# Nanobody mutations at the surface of a putative Se/S carrier domain

The binder, a nanobody (VHH), covers a surface made of a helix, neighbouring strands and their adjoining loops. The target is a putative Se/S carrier protein-like domain-containing protein from Eubacteriales. All structures and binding effects here come from computation rather than experiment.

Target sequence: MPEYVVLFYTHSGAIKFDRKAKKKGCRAELMPVPRKLSSNCGVSAKIQLDGSIHELIDDEIEKIYLICEKEYQLTYSHE

Starting binder: DVQLQASGGGSVQAGGSLRLSCVASQNFLPSYIMGWYRQVPGSQRERVALIISGYTLYAGSVEGRFTISRDNAKNSIYLQMNNLKPEDSAVYYCRAFDDGDYWGQGTQVTVSS

Modelled complex:
Amino acid sequence: MPEYVVLFYTHSGAIKFDRKAKKKGCRAELMPVPRKLSSNCGVSAKIQLDGSIHELIDDEIEKIYLICEKEYQLTYSHE
Amino acid sequence: DVQLQASGGGSVQAGGSLRLSCVASQNFLPSYIMGWYRQVPGSQRERVALIISGYTLYAGSVEGRFTISRDNAKNSIYLQMNNLKPEDSAVYYCRAFDDGDYWGQGTQVTVSS
């Protein structure tokens, strides 16, 4: 089952994502942004789902990385 | 390093109340995400409540019964637990994170029927 790390522009974006994931039957884990992905402080969400992560994308999401064998692969960037 | 000290656990009968406190050894920035997690033996820690920038999030099993609050002047968060049930029995941990990720040592809550 694919696992992703989602980065947000704001804390409110992370809260919105957590609530949206819960409504879709998914569980998001809110955590610090991994240092490999950003030197900035912030909150990220880790999520596993068997469907398309794109159904959860909104304009509060900055980036999404796929976790594959200890590495992060950028799969979405807002710009 | 930031150290978190949780307290206020204990034994109560079902329907009772407890208030947990968690104090930090240093001032936290207002931007820190703080919250409470709980763990029963043999299970993963589960999220109970979070405060993020003044917003609150609760697990469905505790919504309406538990209230998280934050006092930045005292570097503390609290968990008011009302109408406690035996399934609320667990070790409760406070957590603070932003650029770091800090956990308290936990406080035992035991609810008997």
């Amino acid at each position: 089952m694919p696992e992703y790390v989602v980065l947000f522009y704001t804390h409110s974006g992370a809260i919105k994502f957590d609530r949206k994931a819960k409504k879709k039957g998914c569980r998001a884990e809110l955590m610090p942004v991994p240092r490999k992905l950003s030197s900035n402080c912030g909150v990220s969400a880790k999520i596993q789902l068997d469907g398309s992560i794109h159904e959860l994308i909104d304009d509060e999401i900055e980036k999404i990385y796929l976790i594959c064998e200890k590495e992060y692969q950028l799969t979405y960037s807002h710009e | 390093d930031v150290q978190l000290q949780a307290s206020g656990g204990g034994s109560v009968q079902a329907g009772g109340s407890l208030r947990l406190s968690c104090v930090a050894s240093q001032n936290f920035l207002p931007s820190y995400i703080m919250g409470w997690y709980r763990q029963v033996p043999g299970s993963q820690r589960e999220r109970v409540a979070l405060i993020i920038s003044g917003y609150t999030l609760y697990a469905g099993s505790v919504e309406g019964r538990f209230t998280i609050s934050r006092d930045n002047a005292k570097n503390s968060i609290y968990l008011q637990m009302n109408n406690l049930k035996p399934e609320d029995s667990a070790v409760y941990y406070c957590r603070a994170f932003d650029d770091g990720d800090y956990w308290g040592q936990g406080t035992q809550v035991t609810v008997s029927s």

Numbering is sequential along each chain, not by an antibody scheme. Every mutation is in the binder, and each variant is built from the running best, initially the starting design.

## CDR1 and CDR2 on the helix and strands

The first variant changes Ile33, which rests on target Val43, to Phe. Should this mutation be made, recognition of the target is predicted to continue essentially unaltered, and it is not kept. The ring also reaches target Leu30 and Met31, and binder Tyr32 meets target His11, Gly42 and Val43. Binder Phe97 leaves target Leu30, which may offset these gains.

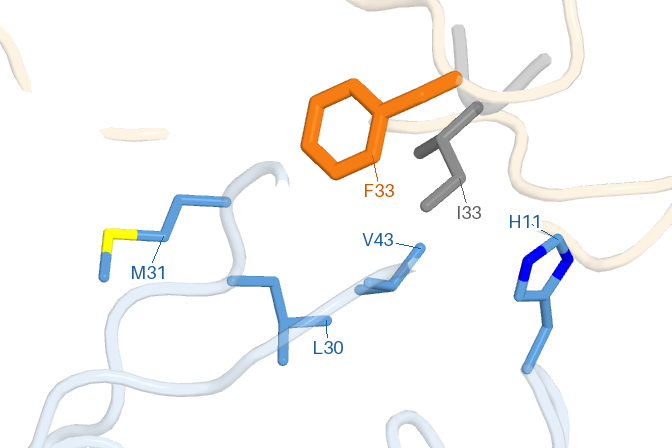
Ile33 to Phe near target His11, Leu30, Met31 and Val43, with the old side chain gray, the new one orange and target residues blue. Throughout, dashed lines are the polar contacts of just the one model drawn; the text follows the consensus of the predictions, so the two can differ.

Ile33 to Glu, Ser53 to Ile and Arg95 to Gln come together. Ile33 contacts target Val43, Ser53 hydrogen-bonds to target His11, and Arg95 grazes target Leu30, Met31 and Pro32. This variant is predicted to bind less tightly than the running best. No reliable pose emerges, though a charge beside a nonpolar patch and a lost hydrogen bond are plausible costs.

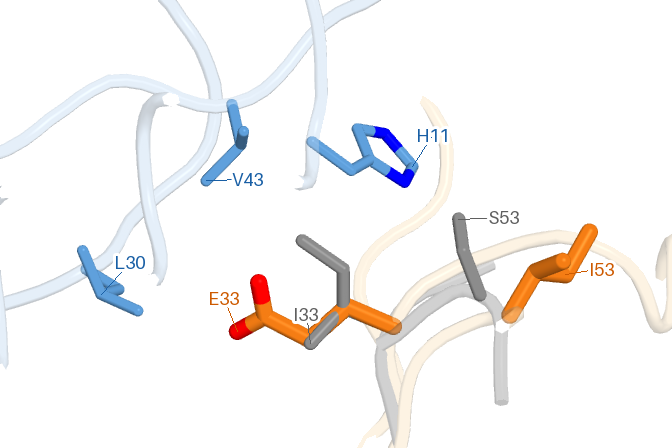
Ile33 to Glu and Ser53 to Ile, overlaid on the earlier pose near target His11, Leu30 and Val43.

Tyr55 to Trp, Asp98 to Ala and Asp101 to Asn follow. Tyr55 lies on target Ile15, Asp101 lies on target Pro32, and Asp98 only brushes the target. Under these mutations, predicted affinity goes down. The binder's placement is uncertain, so contacts cannot explain the loss.

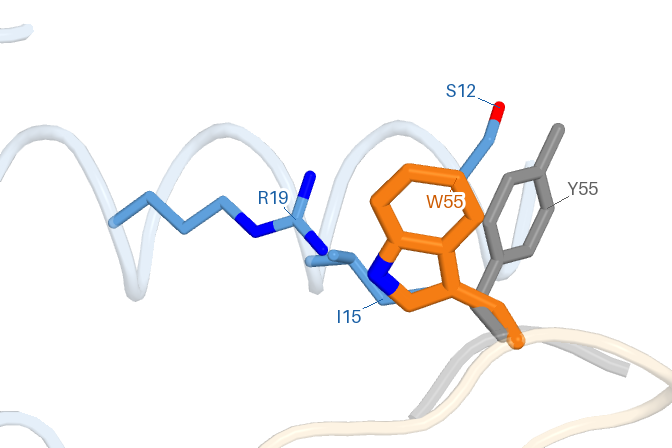
Tyr55 to Trp, overlaid on the earlier pose near target Ser12, Ile15 and Arg19.

Ile52 to Phe and Ser53 to Tyr alter adjacent CDR2 residues. Ile52 contacts target His11 and Ile15, and Ser53 hydrogen-bonds to that histidine. Compared with the running best, the pair is predicted to enhance affinity greatly, and it is carried forward. In a shifted pose, Phe52 spans target Ile15, Leu30 and Val43, while Tyr53 lies against target His11 and Val43. Binder Ile33 also gains target Met31 and Pro32. The rings probably bury more of the nonpolar surface between helix and strands, although their separate shares are unknown.

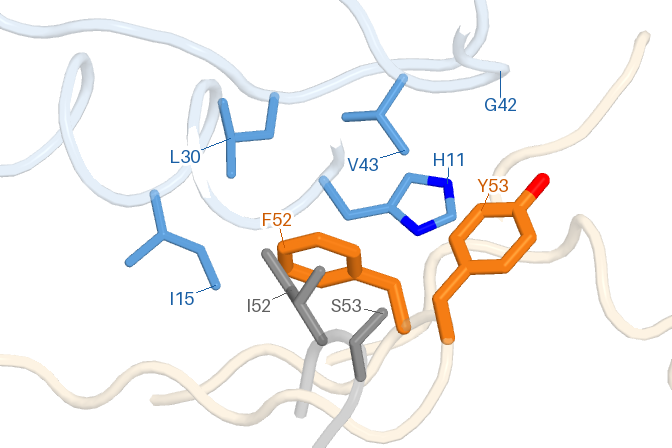
Ile52 to Phe and Ser53 to Tyr with target His11, Ile15, Leu30, Gly42 and Val43.

## The strand around target Leu30 and its flanks

Leu50 to Val and Arg95 to Glu affect a contact with target Leu30 and what is now a salt bridge to target Glu29, respectively. Judged against the running best, this variant's predicted hold is far looser. No dependable pose is found. Glu95 might repel target Glu29, and the shorter valine might not reach the leucine.

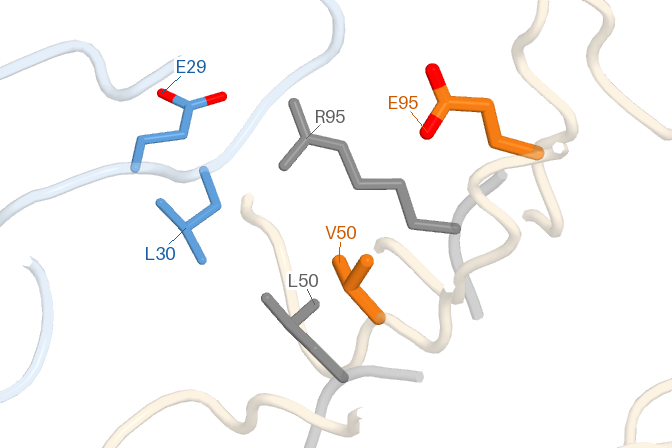
Leu50 to Val and Arg95 to Glu beside target Glu29 and Leu30.

The next variant combines Tyr53 to Gly, Phe97 to Tyr and Asp98 to Asn. Tyr53 covers target His11 and Val43, Phe97 covers target Met31 and Pro32, and Asp98 skims that proline. With these mutations, recognition is expected to deteriorate. Tyr97 and Asn98 keep their predecessors' contacts, whereas Gly53 hardly meets target His11, making the missing Tyr53 ring the likeliest cause.

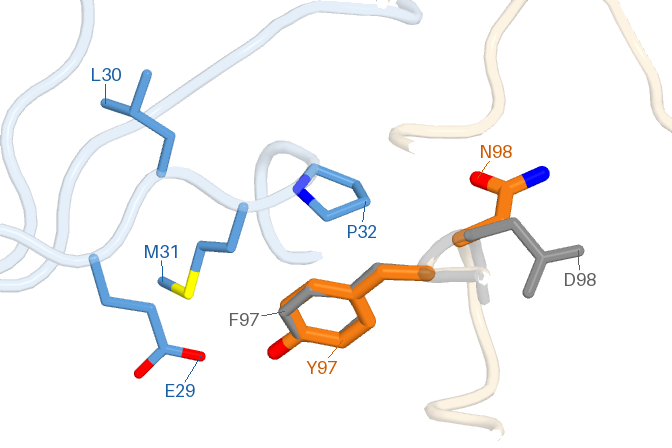
Phe97 to Tyr and Asp98 to Asn along target Glu29, Leu30, Met31 and Pro32.

Ile33 to Val, Leu50 to Phe and Asp98 to Gly are tested together. Ile33 touches target Met31, Pro32 and Val43, Leu50 touches target Leu30, and Asp98 lies at the edge of target Pro32. The modelled variant binds far less tightly than the running best. Without a trustworthy pose, lost packing, crowding and added loop flexibility all remain possible explanations.

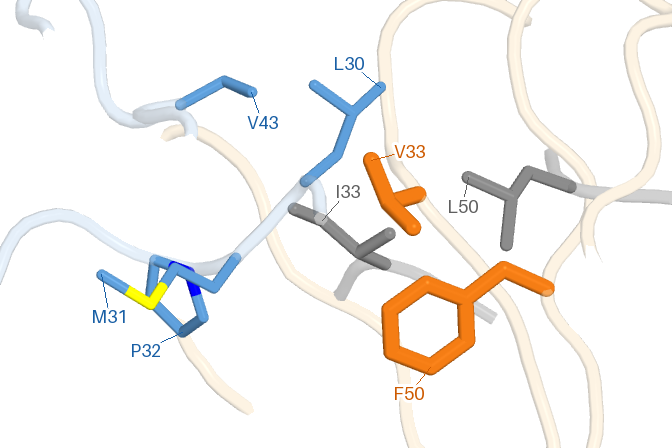
Ile33 to Val and Leu50 to Phe near target Leu30, Met31, Pro32 and Val43.

## CDR2 along the helix

Tyr53 to Leu alone replaces the ring on target His11 and Val43. Under this mutation, computed affinity goes down. Leu53 finds no stable contact, and the pose moves: binder Thr56 gains a backbone hydrogen bond to target Arg19, but Phe52 leaves target Leu30 and Ile33 leaves target Met31 and Pro32. Hydrophobicity alone appears insufficient here, and the tyrosine may help seat its neighbours.

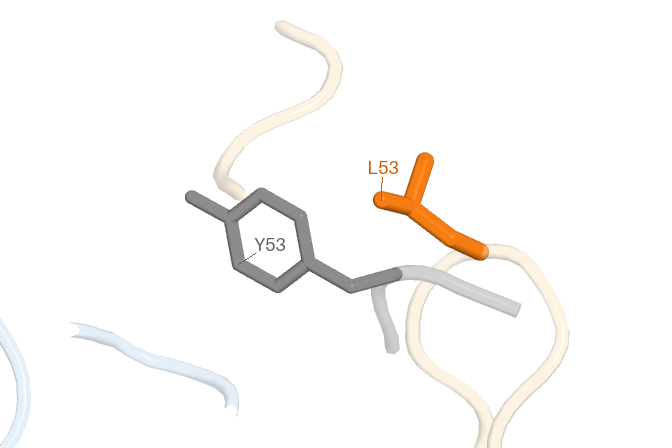
Tyr53 to Leu, with the old binder overlaid on the new pose and no target residue near enough to draw.

Tyr55 to Asn changes a residue lying on target His11 and Ile15. Compared with the running best, it is predicted to enhance affinity, and it is kept. Asn55 retains only the contact with target Ile15, so the contacts do not explain the gain.

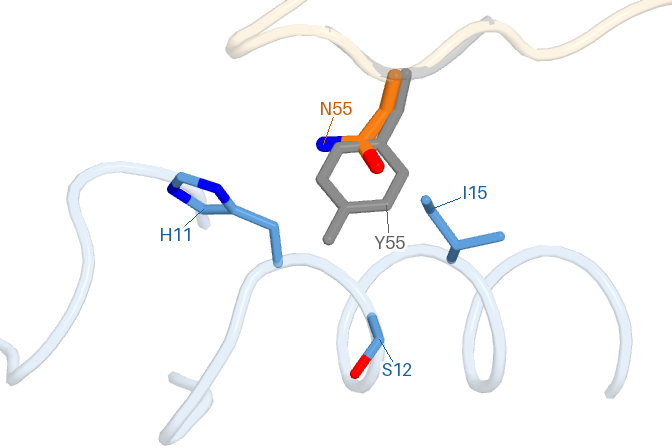
Tyr55 to Asn beside target His11, Ser12 and Ile15.

Tyr53 to Gly and Phe97 to Gln remove the rings on target His11 and Val43 and on target Met31 and Pro32, respectively. Judged against the running best, the predicted hold is looser. Gly53 only grazes target His11, and Gln97 keeps just target Pro32. Loss of Tyr53 is again a likely contributor, though it is not isolated here.

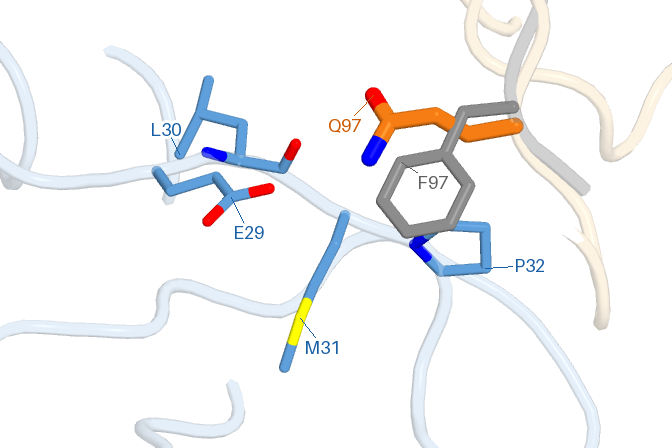
Phe97 to Gln near target Glu29, Leu30, Met31 and Pro32.

Leu57 to Ala accompanies Asp98 to Gly. Leu57 rests on target Ile15, while Asp98 scarcely reaches target Pro32. Should both mutations be made, recognition is predicted to deteriorate sharply. The pose is unresolved. Alanine may leave a gap against the helix, but Gly98 also occurs in an earlier large loss and could be responsible.

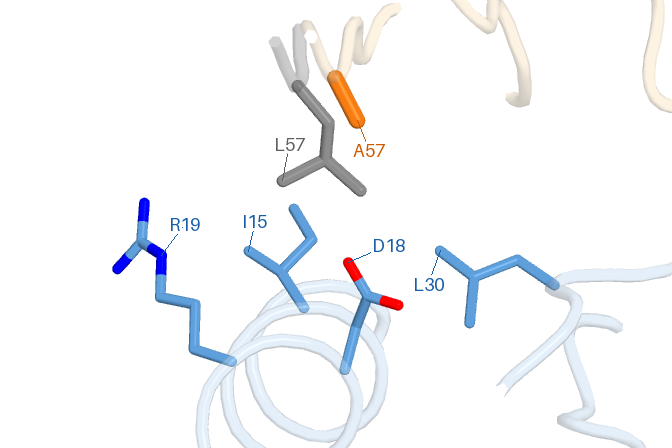
Leu57 to Ala near target Ile15, Asp18, Arg19 and Leu30.

Phe52 to Met, Tyr53 to Leu and Arg95 to Lys form the next variant. The two rings cover target His11, Ile15, Leu30 and Val43, and Arg95 pairs with target Glu29. Predicted binding is far weaker than for the running best. No credible pose results. Lysine preserves the charge and Leu53 is unfavorable alone, so suspicion falls mainly on the lost rings.

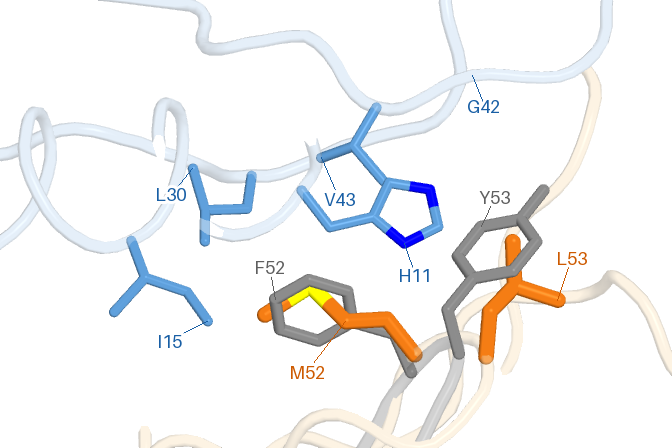
Phe52 to Met and Tyr53 to Leu with target His11, Ile15, Leu30, Gly42 and Val43.

## The Arg35 loop and the central patch of the target

Asp99 to Gln neutralizes a residue that forms a salt bridge with target Arg35. Under this mutation, predicted affinity holds about steady, and the running best is unchanged. Gln99 still lies against the arginine and hydrogen-bonds to it, suggesting that a neutral polar partner suffices.

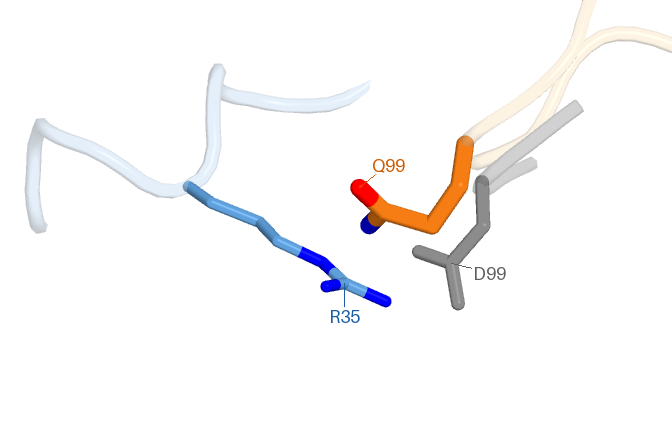
Asp99 to Gln beside target Arg35.

Phe52 to Leu changes the residue spanning target Ile15, Leu30 and Val43. Compared with the running best, it is predicted to reduce affinity greatly. Leu52 reaches only target Ile15. The pose shifts, bringing binder Leu57 onto target Asp18 and Arg19, while Tyr53 loses target His11 and Ile33 loses target Met31 and Pro32. Leucine seems too small to bridge helix and strands.

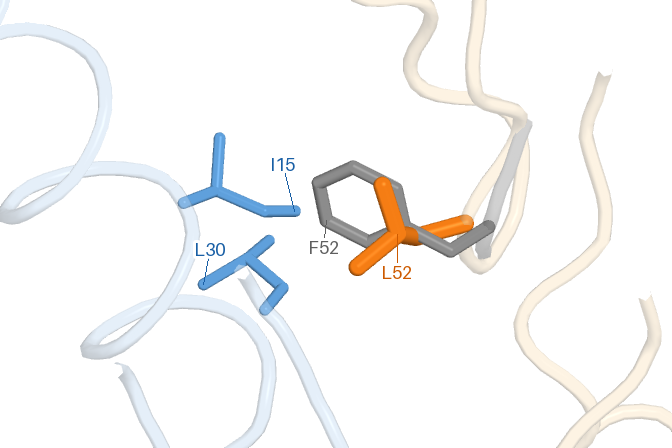
Phe52 to Leu near target Ile15 and Leu30, with the old binder overlaid on the new pose.

Tyr53 to Asp, Asn55 to Ala and Phe97 to Val are combined. Tyr53 contacts target His11 and Val43, Asn55 target Ile15, and Phe97 target Met31 and Pro32. Judged against the running best, the modelled hold is far looser. Asp53 and Ala55 contact only target His11, Val97 keeps only target Pro32, and binder Asp101 approaches the like charge of target Glu29. Reduced nonpolar packing probably contributes, though no mutation is isolated.

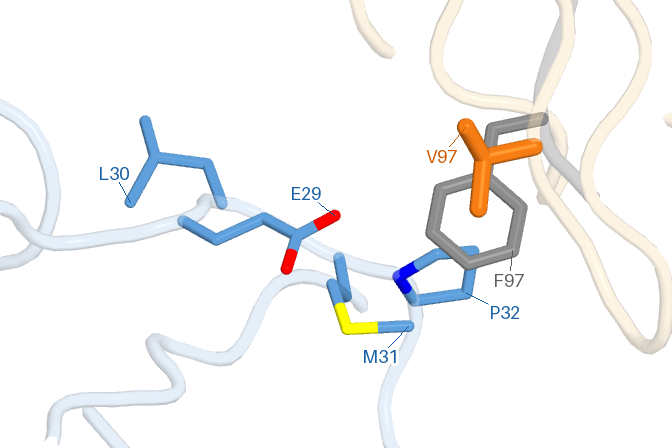
Phe97 to Val near target Glu29, Leu30, Met31 and Pro32.

Ile33 to Phe returns, now with Phe97 to Asn and Asp99 to Asn. Ile33 touches target Met31, Pro32 and Val43, Phe97 shares the methionine and proline, and Asp99 pairs with target Arg35. With these mutations, recognition is expected to improve, and all are kept. Phe33 adds target Leu30, Asn97 retains target Pro32, and Asn99 hydrogen-bonds to the backbone of target Val33 and Arg35. Binder Asp101 again nears target Glu29. The smaller residue 97 may make room for Phe33, which alone made little difference in the starting design, but the credit belongs to the combination.

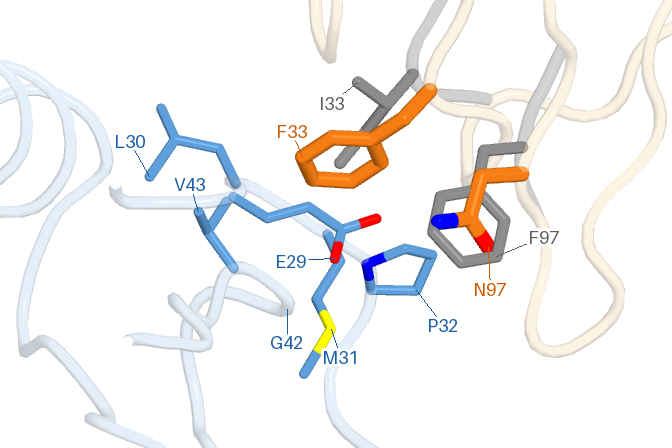
Ile33 to Phe and Phe97 to Asn with target Leu30, Met31, Pro32 and Val43.

## The complete interface

This last variant is the overall best. It carries Phe33, Phe52, Tyr53, Asn55, Asn97 and Asn99 and is predicted to bind far better than the starting design, with moderate confidence in the modelled interface.

Final binder: DVQLQASGGGSVQAGGSLRLSCVASQNFLPSYFMGWYRQVPGSQRERVALIFYGNTLYAGSVEGRFTISRDNAKNSIYLQMNNLKPEDSAVYYCRANDNGDYWGQGTQVTVSS

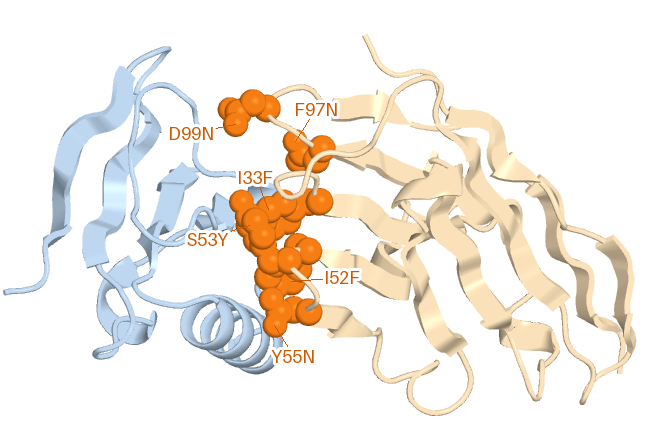
The final complex, with the target pale blue, the binder pale orange and side chains that differ from the start as orange spheres.

The predictions favor aromatic coverage of the target's largely nonpolar centre. Single mutations best support binder Phe52 across target Ile15, Leu30 and Val43, and Tyr53 against target His11 and Val43. Position 55 does better with Asn than Tyr. Phe33 suits target Leu30, Met31, Pro32 and Val43 when accompanied by Asn97 and Asn99, and position 99 appears to need a hydrogen-bonding side chain rather than a charge.

The best design also keeps binder Leu50 and Leu57 on the nonpolar patch, with Arg47 and Arg95 forming salt bridges to target Asp18 and Glu29, although none is tested alone. The predictions argue against leucine at 52 or 53 and, less directly, against glycine at 53 or 98 and acidic residues at 33, 53 or 95.